# Side-chain changes in a minibinder against the bacterial ribonuclease P protein

The binder covered a hydrophobic stretch of β-sheet and an adjoining helix on the protein component of bacterial ribonuclease P, a surface bordered by exposed backbone and charged residues, many of them basic. The 78-residue minibinder met it mainly with two helices and the loop between them. All structures and binding outcomes described here were computed predictions, not measurements.

Target sequence: MAKRYGLSRRERLRSDADFDRIFQNRCSAADEWLVVLVAANQLSWSRVGLAVARKWGKGHVRNRVRRLLREAFRLCKPEIPTGFDFVLLPRKIEGLTLQQLLQSLPKLARQAVRRWENHAQQSGESSAWPSRKPPRRCE

Starting binder: QAAASANGAPLSRDQLLALMMAREMLIEVMRDARKNGGKPRFDDEDTRRFVRAGAKMIKQVEANPEQKKQYEEFLREQ

In silico complex, binder last:
């Protein structure tokens, strides 16, 4: 069924290796609502994965949280840097609204990407630059 | 200045938070697996992949003395 606010399959993380890479080459940012993990990708668009703990309730509650996160990511795309993979981890769901996520997500995404850029410049030892151009930055 | 970070640089507090969250999810999964004949169950692929990646990273952190100390201290503070 077509969902009006869903993300396309291309915009979702697809493999164990994607998640491994984000943990290994990660930079992150967090506020009281959300943790955002980031790693550069080799694409001209950004992708997202969502991890929602069982402690948040039954499956329908967790699915509602996932839908909120996907919708927020879709709506925030113009403010989110391109060329990065993100993992979103809700820290708190009591009082969590789309409005709150629209404030938190783009701020945290930019913060995490800035940290990635700073580490890439300082480190130089990662193979994030194997002969391909650096990650794209947000306009 | 610390411009030349050594390999195995300290984990950031947000990374430690993400690892703690992955640890909590891993504990939930392992508890469920015991009830389920040793087979973990997940509602979605993203959470499964996050937990597996987190478990791998936790093993790496615990194998590095400085990161292990950092992680254990962070958990104690929480």
């Amino acid at each position: 069924m077509a969902k009006r606010y869903g993300l396309s399959r291309r915009e979702r993380l697809r493999s164990d290796a994607d998640f491994d890479r984000i943990f290994q080459n990660r930079c992150s940012a967090a506020d009281e609502w959300l943790v955002v993990l980031v790693a550069a990708n080799q694409l001209s668009w950004s992708r997202v994965g969502l991890a929602v703990a069982r402690k948040w309730g039954k499956g329908h509650v967790r699915n509602r949280v996932r839908r909120l996160l996907r919708e927020a990511f879709r709506l925030c795309k113009p403010e989110i840097p391109t060329g990065f993979d993100f993992v979103l981890l809700p820290r708190k769901i009591e009082g969590l609204t789309l409005q709150q996520l629209l404030q938190s997500l783009p701020k945290l995404a930019r913060q995490a990407v800035r940290r990635w850029e700073n580490h890439a410049q300082q480190s130089g030892e990662s193979s994030a630059w194997p002969s391909r151009k650096p990650p794209r930055r947000c306009e | 200045q610390a411009a030349a970070s050594a390999n195995g640089a300290p984990l950031s507090r947000d990374q430690l938070l993400a690892l703690m969250m992955a640890r909590e999810m891993l504990i939930e999964v392992m508890r469920d697996a015991r009830k389920n004949g040793g087979k973990p169950r997940f509602d979605d692929e993203d959470t499964r992949r996050f937990v597996r990646a987190g478990a791998k990273m936790i093993k790496q952190v615990e194998a590095n003395p400085e990161q292990k100390k950092q992680y254990e201290e962070f958990l104690r503070e929480q």

Each round altered the incumbent, the best design up to that point, and changes were carried forward only where stated.

## Round 1: M21L/A22F/M57V

M21L/A22F/M57V was predicted to be severely damaging. In the binder's first helix, Met21 had rested on target Leu89 and Arg91, whereas leucine reached Val35 instead. Binder positions 19 and 22 both lost target Phe23, although Val57 retained it. Phenylalanine may have been too bulky at position 22, but no change was tested alone.

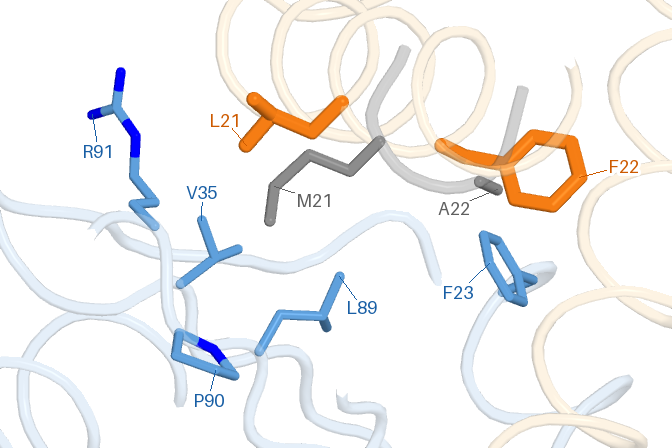
M21L and A22F, with old side chains gray, new ones orange, and target residues including Phe23, Val35 and Leu89 blue. In every panel, a dashed line is a polar contact in that particular model; the text counts only contacts that most of the models share.

## Round 2: L11K

L11K was neutral in silico. Leu11, in the binder's N-terminal loop, had only grazed target Arg26, and lysine found no stable partner, so little appeared to be at stake.

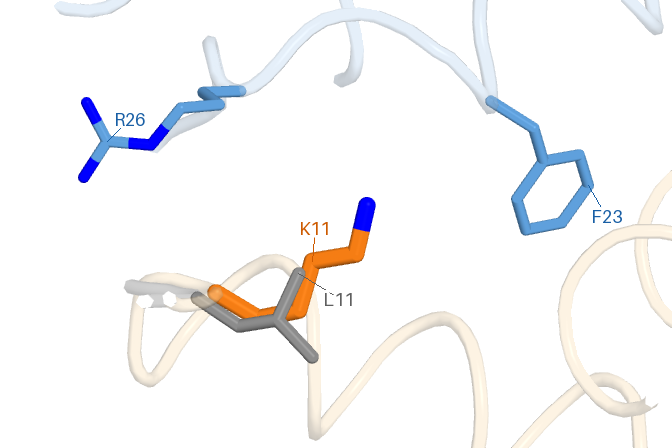
L11K beside target Phe23 and Arg26.

## Round 3: L19K/E28D/D46I

L19K/E28D/D46I greatly underperformed the incumbent in silico. Binder Lys19 largely withdrew from target Phe23, and Asp28 hydrogen-bonded to the backbone of target Lys55 instead of Arg54. In the binder's second helix, Ile46 added hydrophobic contacts but could not make aspartate's hydrogen bond to the backbone of target Leu50. Any of these could have contributed.

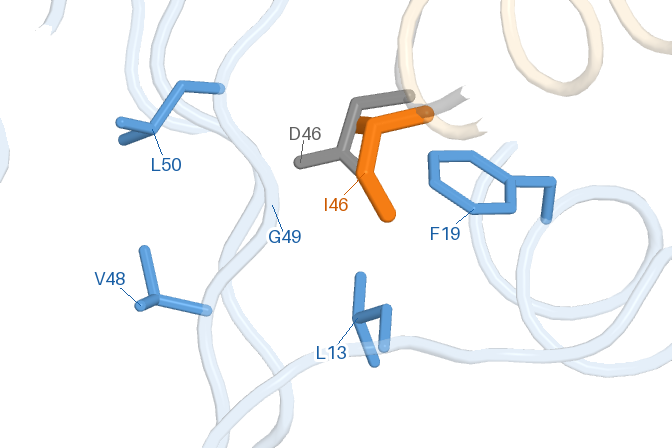
D46I among target Leu13, Phe19, Gly49 and Leu50.

## Round 4: L17I/D46L/A53E

Severe damage was predicted for L17I/D46L/A53E. The variant could not be placed reliably, leaving no new contacts to interpret. Binder Leu17 had lain against target Val35 and Arg91, and Ala53 against target Phe19, Asp20 and Phe23. A glutamate there might crowd the rings or repel Asp20, while leucine at position 46 lacks a hydrogen-bonding side chain.

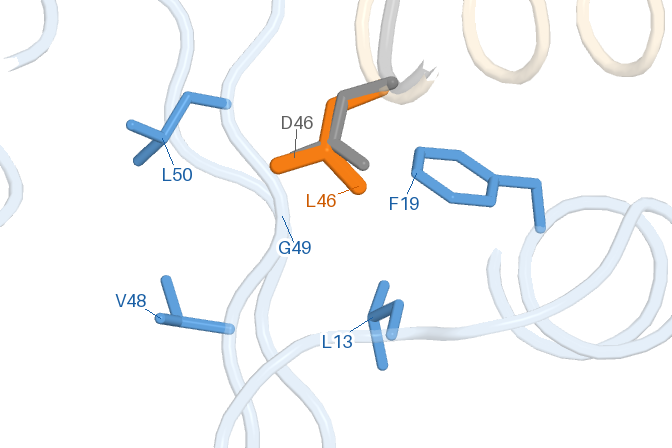
D46L, superimposed on the earlier design's pose, near target Phe19 and Leu50.

## Round 5: A22V/E24Q/R49V

A22V/E24Q/R49V underperformed in silico. Binder Val22 still touched target Phe23, but Gln24 reduced a salt bridge with target Lys55 to a hydrogen bond. Val49, in the binder's second helix, kept some packing while losing arginine's salt bridge to target Asp16 and its hydrogen bond to the Arg14 backbone. Poorer charge pairing was a plausible cause.

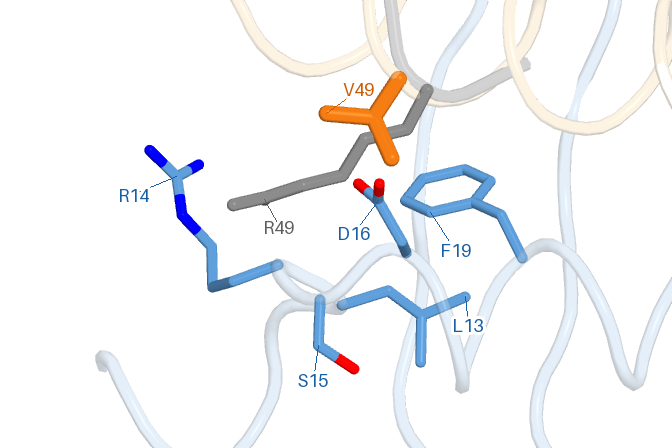
R49V facing target Arg14, Asp16 and Phe19.

## Round 6: E24R

On its own, E24R was predicted to be damaging. Binder Glu24 had paired with target Lys55, and arginine put a positive charge beside that lysine, probably turning attraction into repulsion.

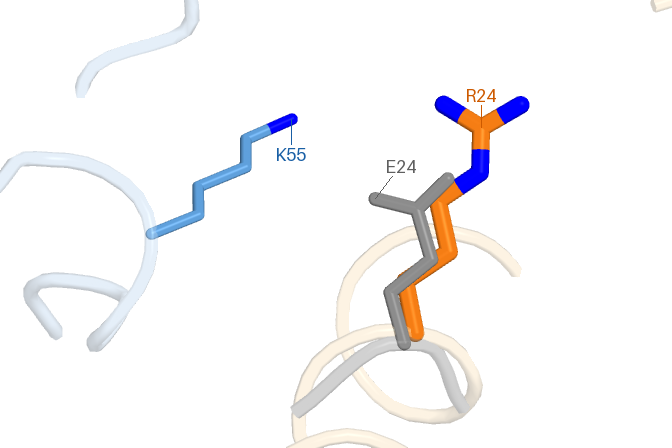
E24R next to target Lys55.

## Round 7: D14E/D43E/R49V

The D14E/D43E/R49V variant underperformed in silico. Binder Glu14 reached target Ala30 but lost the salt bridge to Arg115, while Glu43, in the connecting loop, preserved the bridges to target Arg62 and Arg66. Binder Val49 again lacked arginine's polar contacts. This repetition cast suspicion on R49V without isolating it.

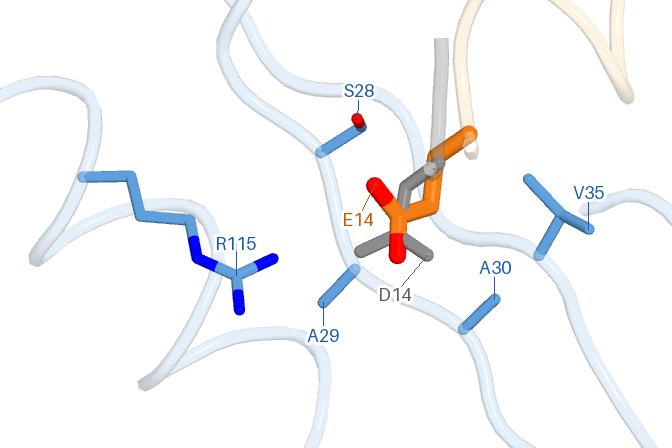
D14E near target Ser28, Ala29, Ala30 and Arg115.

## Round 8: F42L

F42L was predicted to be tolerated, without benefit. Phe42, in the binder's connecting loop, had merely brushed target Arg54, and leucine made no lasting contact, consistent with a peripheral position.

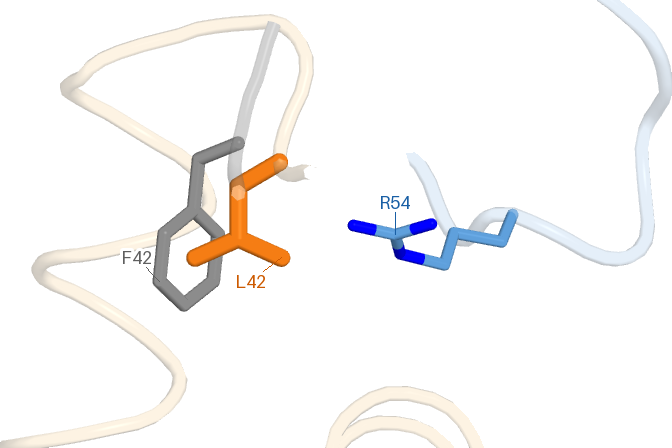
F42L near target Arg54.

## Round 9: F42S

F42S matched the incumbent in silico. Serine made only glancing contact with target Arg62, and binder Asp43 traded its salt bridge with target Arg66 for one with Arg54. Position 42 appeared to need neither a ring nor a hydrophobic side chain.

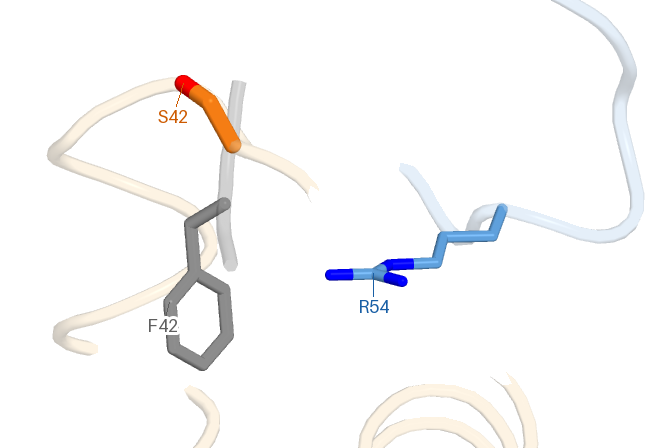
F42S near target Arg54.

## Round 10: D14S

D14S outperformed the incumbent in silico and was carried forward. Near the start of the binder's first helix, serine gave up the salt bridge to target Arg115 but hydrogen-bonded to both the backbone and side chain of target Ser28. Its small hydroxyl seemed to suit this strand better than aspartate's carboxylate. The backbone of binder Ala6 also gained a hydrogen bond to target Arg26.

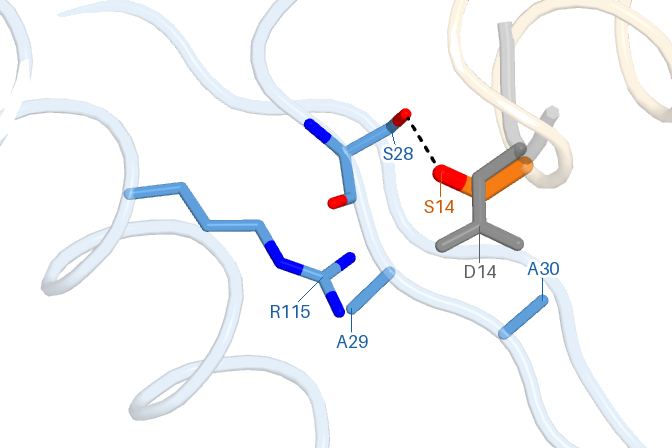
D14S with target Ser28, Ala29 and Arg115.

## Round 11: A6L

A6L made no appreciable difference in silico. This binder loop position held target Arg26 through its backbone before and after, which may explain why the side chain mattered little.

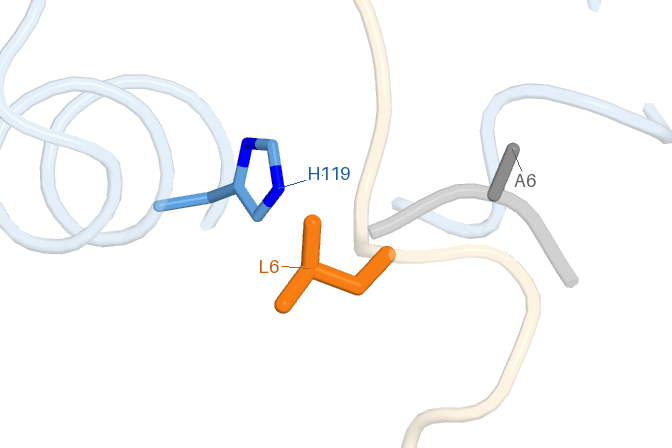
A6L and target His119, with the old binder superimposed on the new pose.

## Round 12: N7D

The prediction for N7D was neutral. Binder Asn7 had skimmed target Gln24 and Arg26. Aspartate stayed at the fringe of Arg26 and, despite its complementary charge, formed no salt bridge.

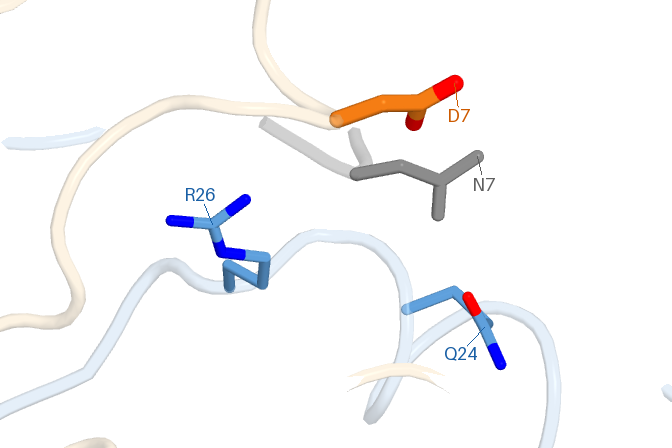
N7D near target Gln24 and Arg26.

## Round 13: D46I

D46I alone was predicted to be damaging. Isoleucine lay against target Phe19, Gly49 and Leu50, but the hydrogen bond to the Leu50 backbone disappeared, as did more distant bonds from binder Ala6 and Gln15 to target Arg26. Covering a polar backbone group without giving it a partner probably cost more than the packing returned.

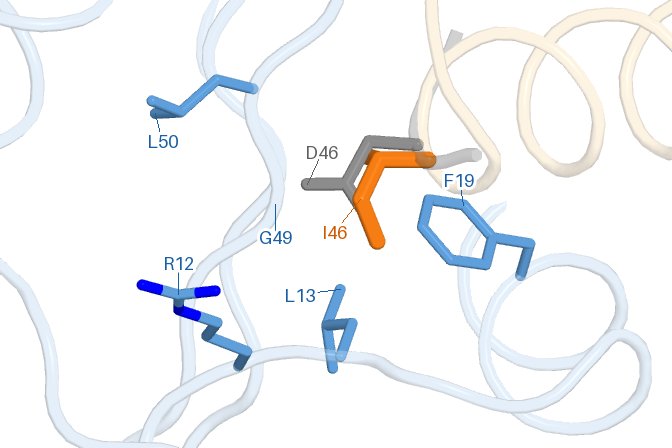
D46I beside target Phe19, Gly49 and Leu50.

## Round 14: S14E/Q15F/D46Y

S14E/Q15F/D46Y was predicted to be tolerated but did not displace the incumbent. Binder Glu14 exchanged serine's side-chain hydrogen bonds for a salt bridge to target Arg115, and Phe15 settled against target Phe23, Arg26 and Leu37. Binder Tyr46 lost the bond to target Leu50 but contacted Arg12 and Phe19. That bond was thus dispensable in this combination, perhaps because packing by either new ring compensated.

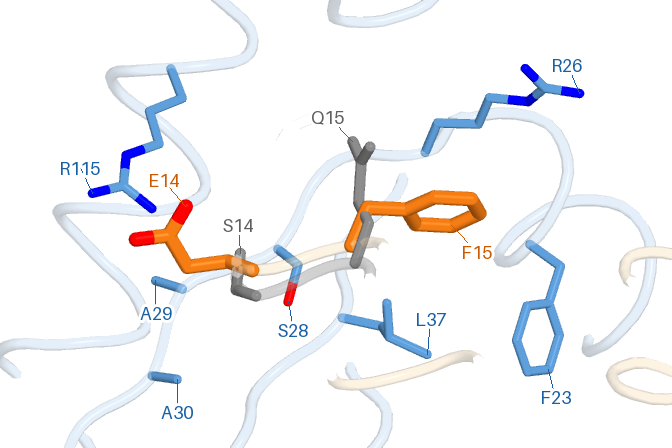
S14E and Q15F with target Phe23, Arg26, Ser28, Leu37 and Arg115.

## Round 15: P10Q/D46V/Q60Y

P10Q/D46V/Q60Y underperformed by a wide margin in silico. Binder Gln10 preserved a backbone hydrogen bond to target Arg26. However, Val46 lost the bond to target Leu50, and Tyr60, in the binder's second helix, lost glutamine's bond to target Gln24. These losses may have added up, although their shares could not be separated.

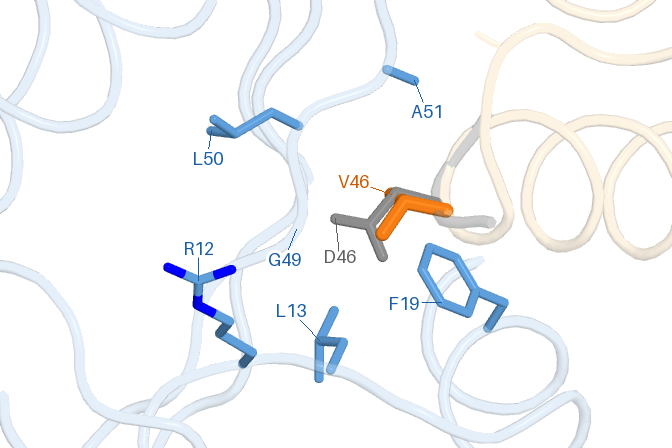
D46V among target Phe19, Gly49 and Leu50.

## Round 16: A9D/Q15F/M57F

A9D/Q15F/M57F was predicted to be advantageous and became the incumbent. Binder Asp9 kept alanine's backbone bond to target Arg26. Phe15 surrendered glutamine's hydrogen bond to the target Arg26 backbone but spread onto Phe23 and Leu37, while binder Phe57 added target Gln24 to methionine's contacts with Phe23 and Arg26. Aromatic packing around target Phe23 was a likely explanation, though no single change could be credited.

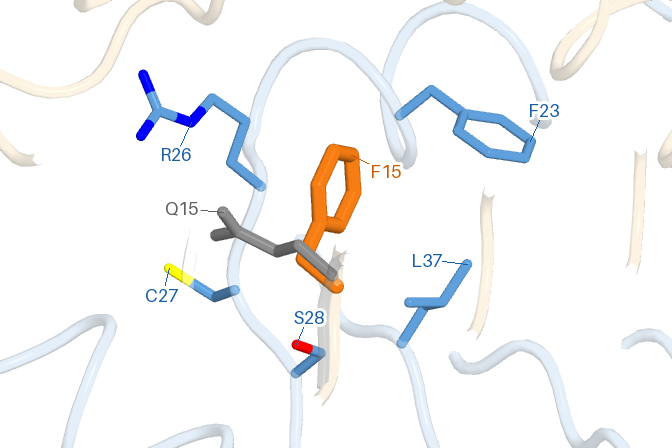
Q15F against target Phe23, Arg26 and Leu37.

## Round 17: T47D

T47D performed on a par with the incumbent in silico. Aspartate retained threonine's hydrogen bond to the backbone of target Val52 and added a salt bridge to Arg66. Binder Arg49 meanwhile lost its bridge to target Asp16, possibly offsetting the gain.

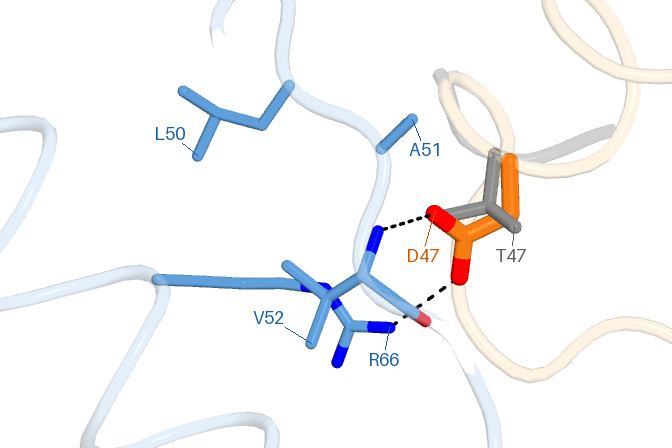
T47D near target Val52 and Arg66.

## Round 18: G54L

G54L underperformed in silico. In the binder's second helix, leucine pressed against target Phe23, which glycine had scarcely reached, so the local contact did not explain the result. The added bulk may have shifted the binder, since its Leu17 lost target Val35 and its Arg48 lost the salt bridge to target Asp16.

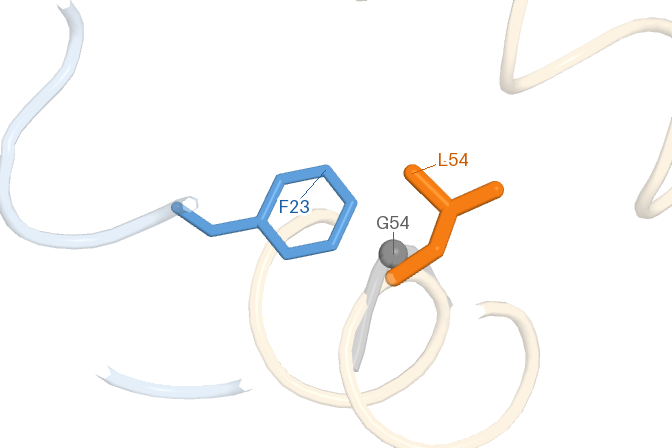
G54L beside target Phe23.

## The resulting design: A9D/D14S/Q15F/M57F

The best design overall arose in round 16 and included D14S from round 10. It outperformed the starting binder in silico, and its interface was confidently predicted.

Final binder: QAAASANGDPLSRSFLLALMMAREMLIEVMRDARKNGGKPRFDDEDTRRFVRAGAKFIKQVEANPEQKKQYEEFLREQ

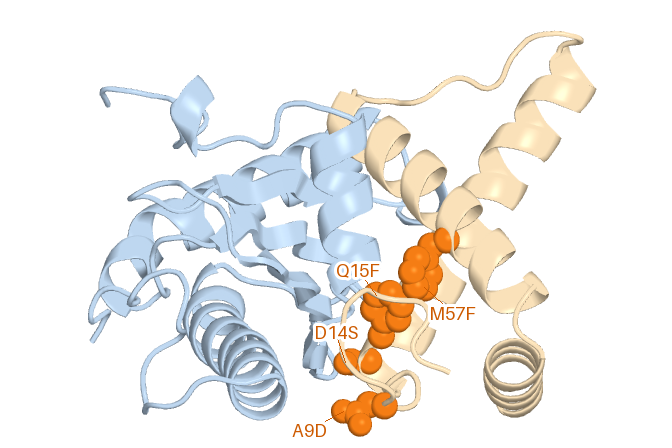
The final complex, with the target pale blue, the binder pale orange, and the side chains introduced by A9D/D14S/Q15F/M57F as orange spheres.

## What this target wants from a binder

The predictions favored a closely fitted hydrophobic centre. Binder Phe50, never varied, lay on target Phe19, Phe23 and the sheet, flanked by binder Leu17, Ala18, Leu19, Met21, Met25 and Ala53. Phenylalanines at binder positions 15 and 57, introduced together with Asp9, were favored around target Phe23. Extra bulk was disfavored at binder position 54, and possibly at 22 and 53, which changed only in combinations.

Around that centre, the predictions favored short polar side chains that bond to the target's strands: serine at binder position 14 for target Ser28, and aspartate at 46 for target Leu50. Every variant with an aliphatic residue at 46 underperformed, and tyrosine was tolerated in the one combination tried.

At the rim, they favored complementary charge, with binder Glu24 opposite target Lys55 and, less certainly, binder Arg49 opposite target Asp16. Binder Asp43 and Asp44 faced the target's basic patch at Arg62 and Arg66, although their charge was never removed. Charge reversal at binder position 24 was disfavored, while the substitutions tried at loop positions 6, 7, 11 and 42 offered no predicted gain.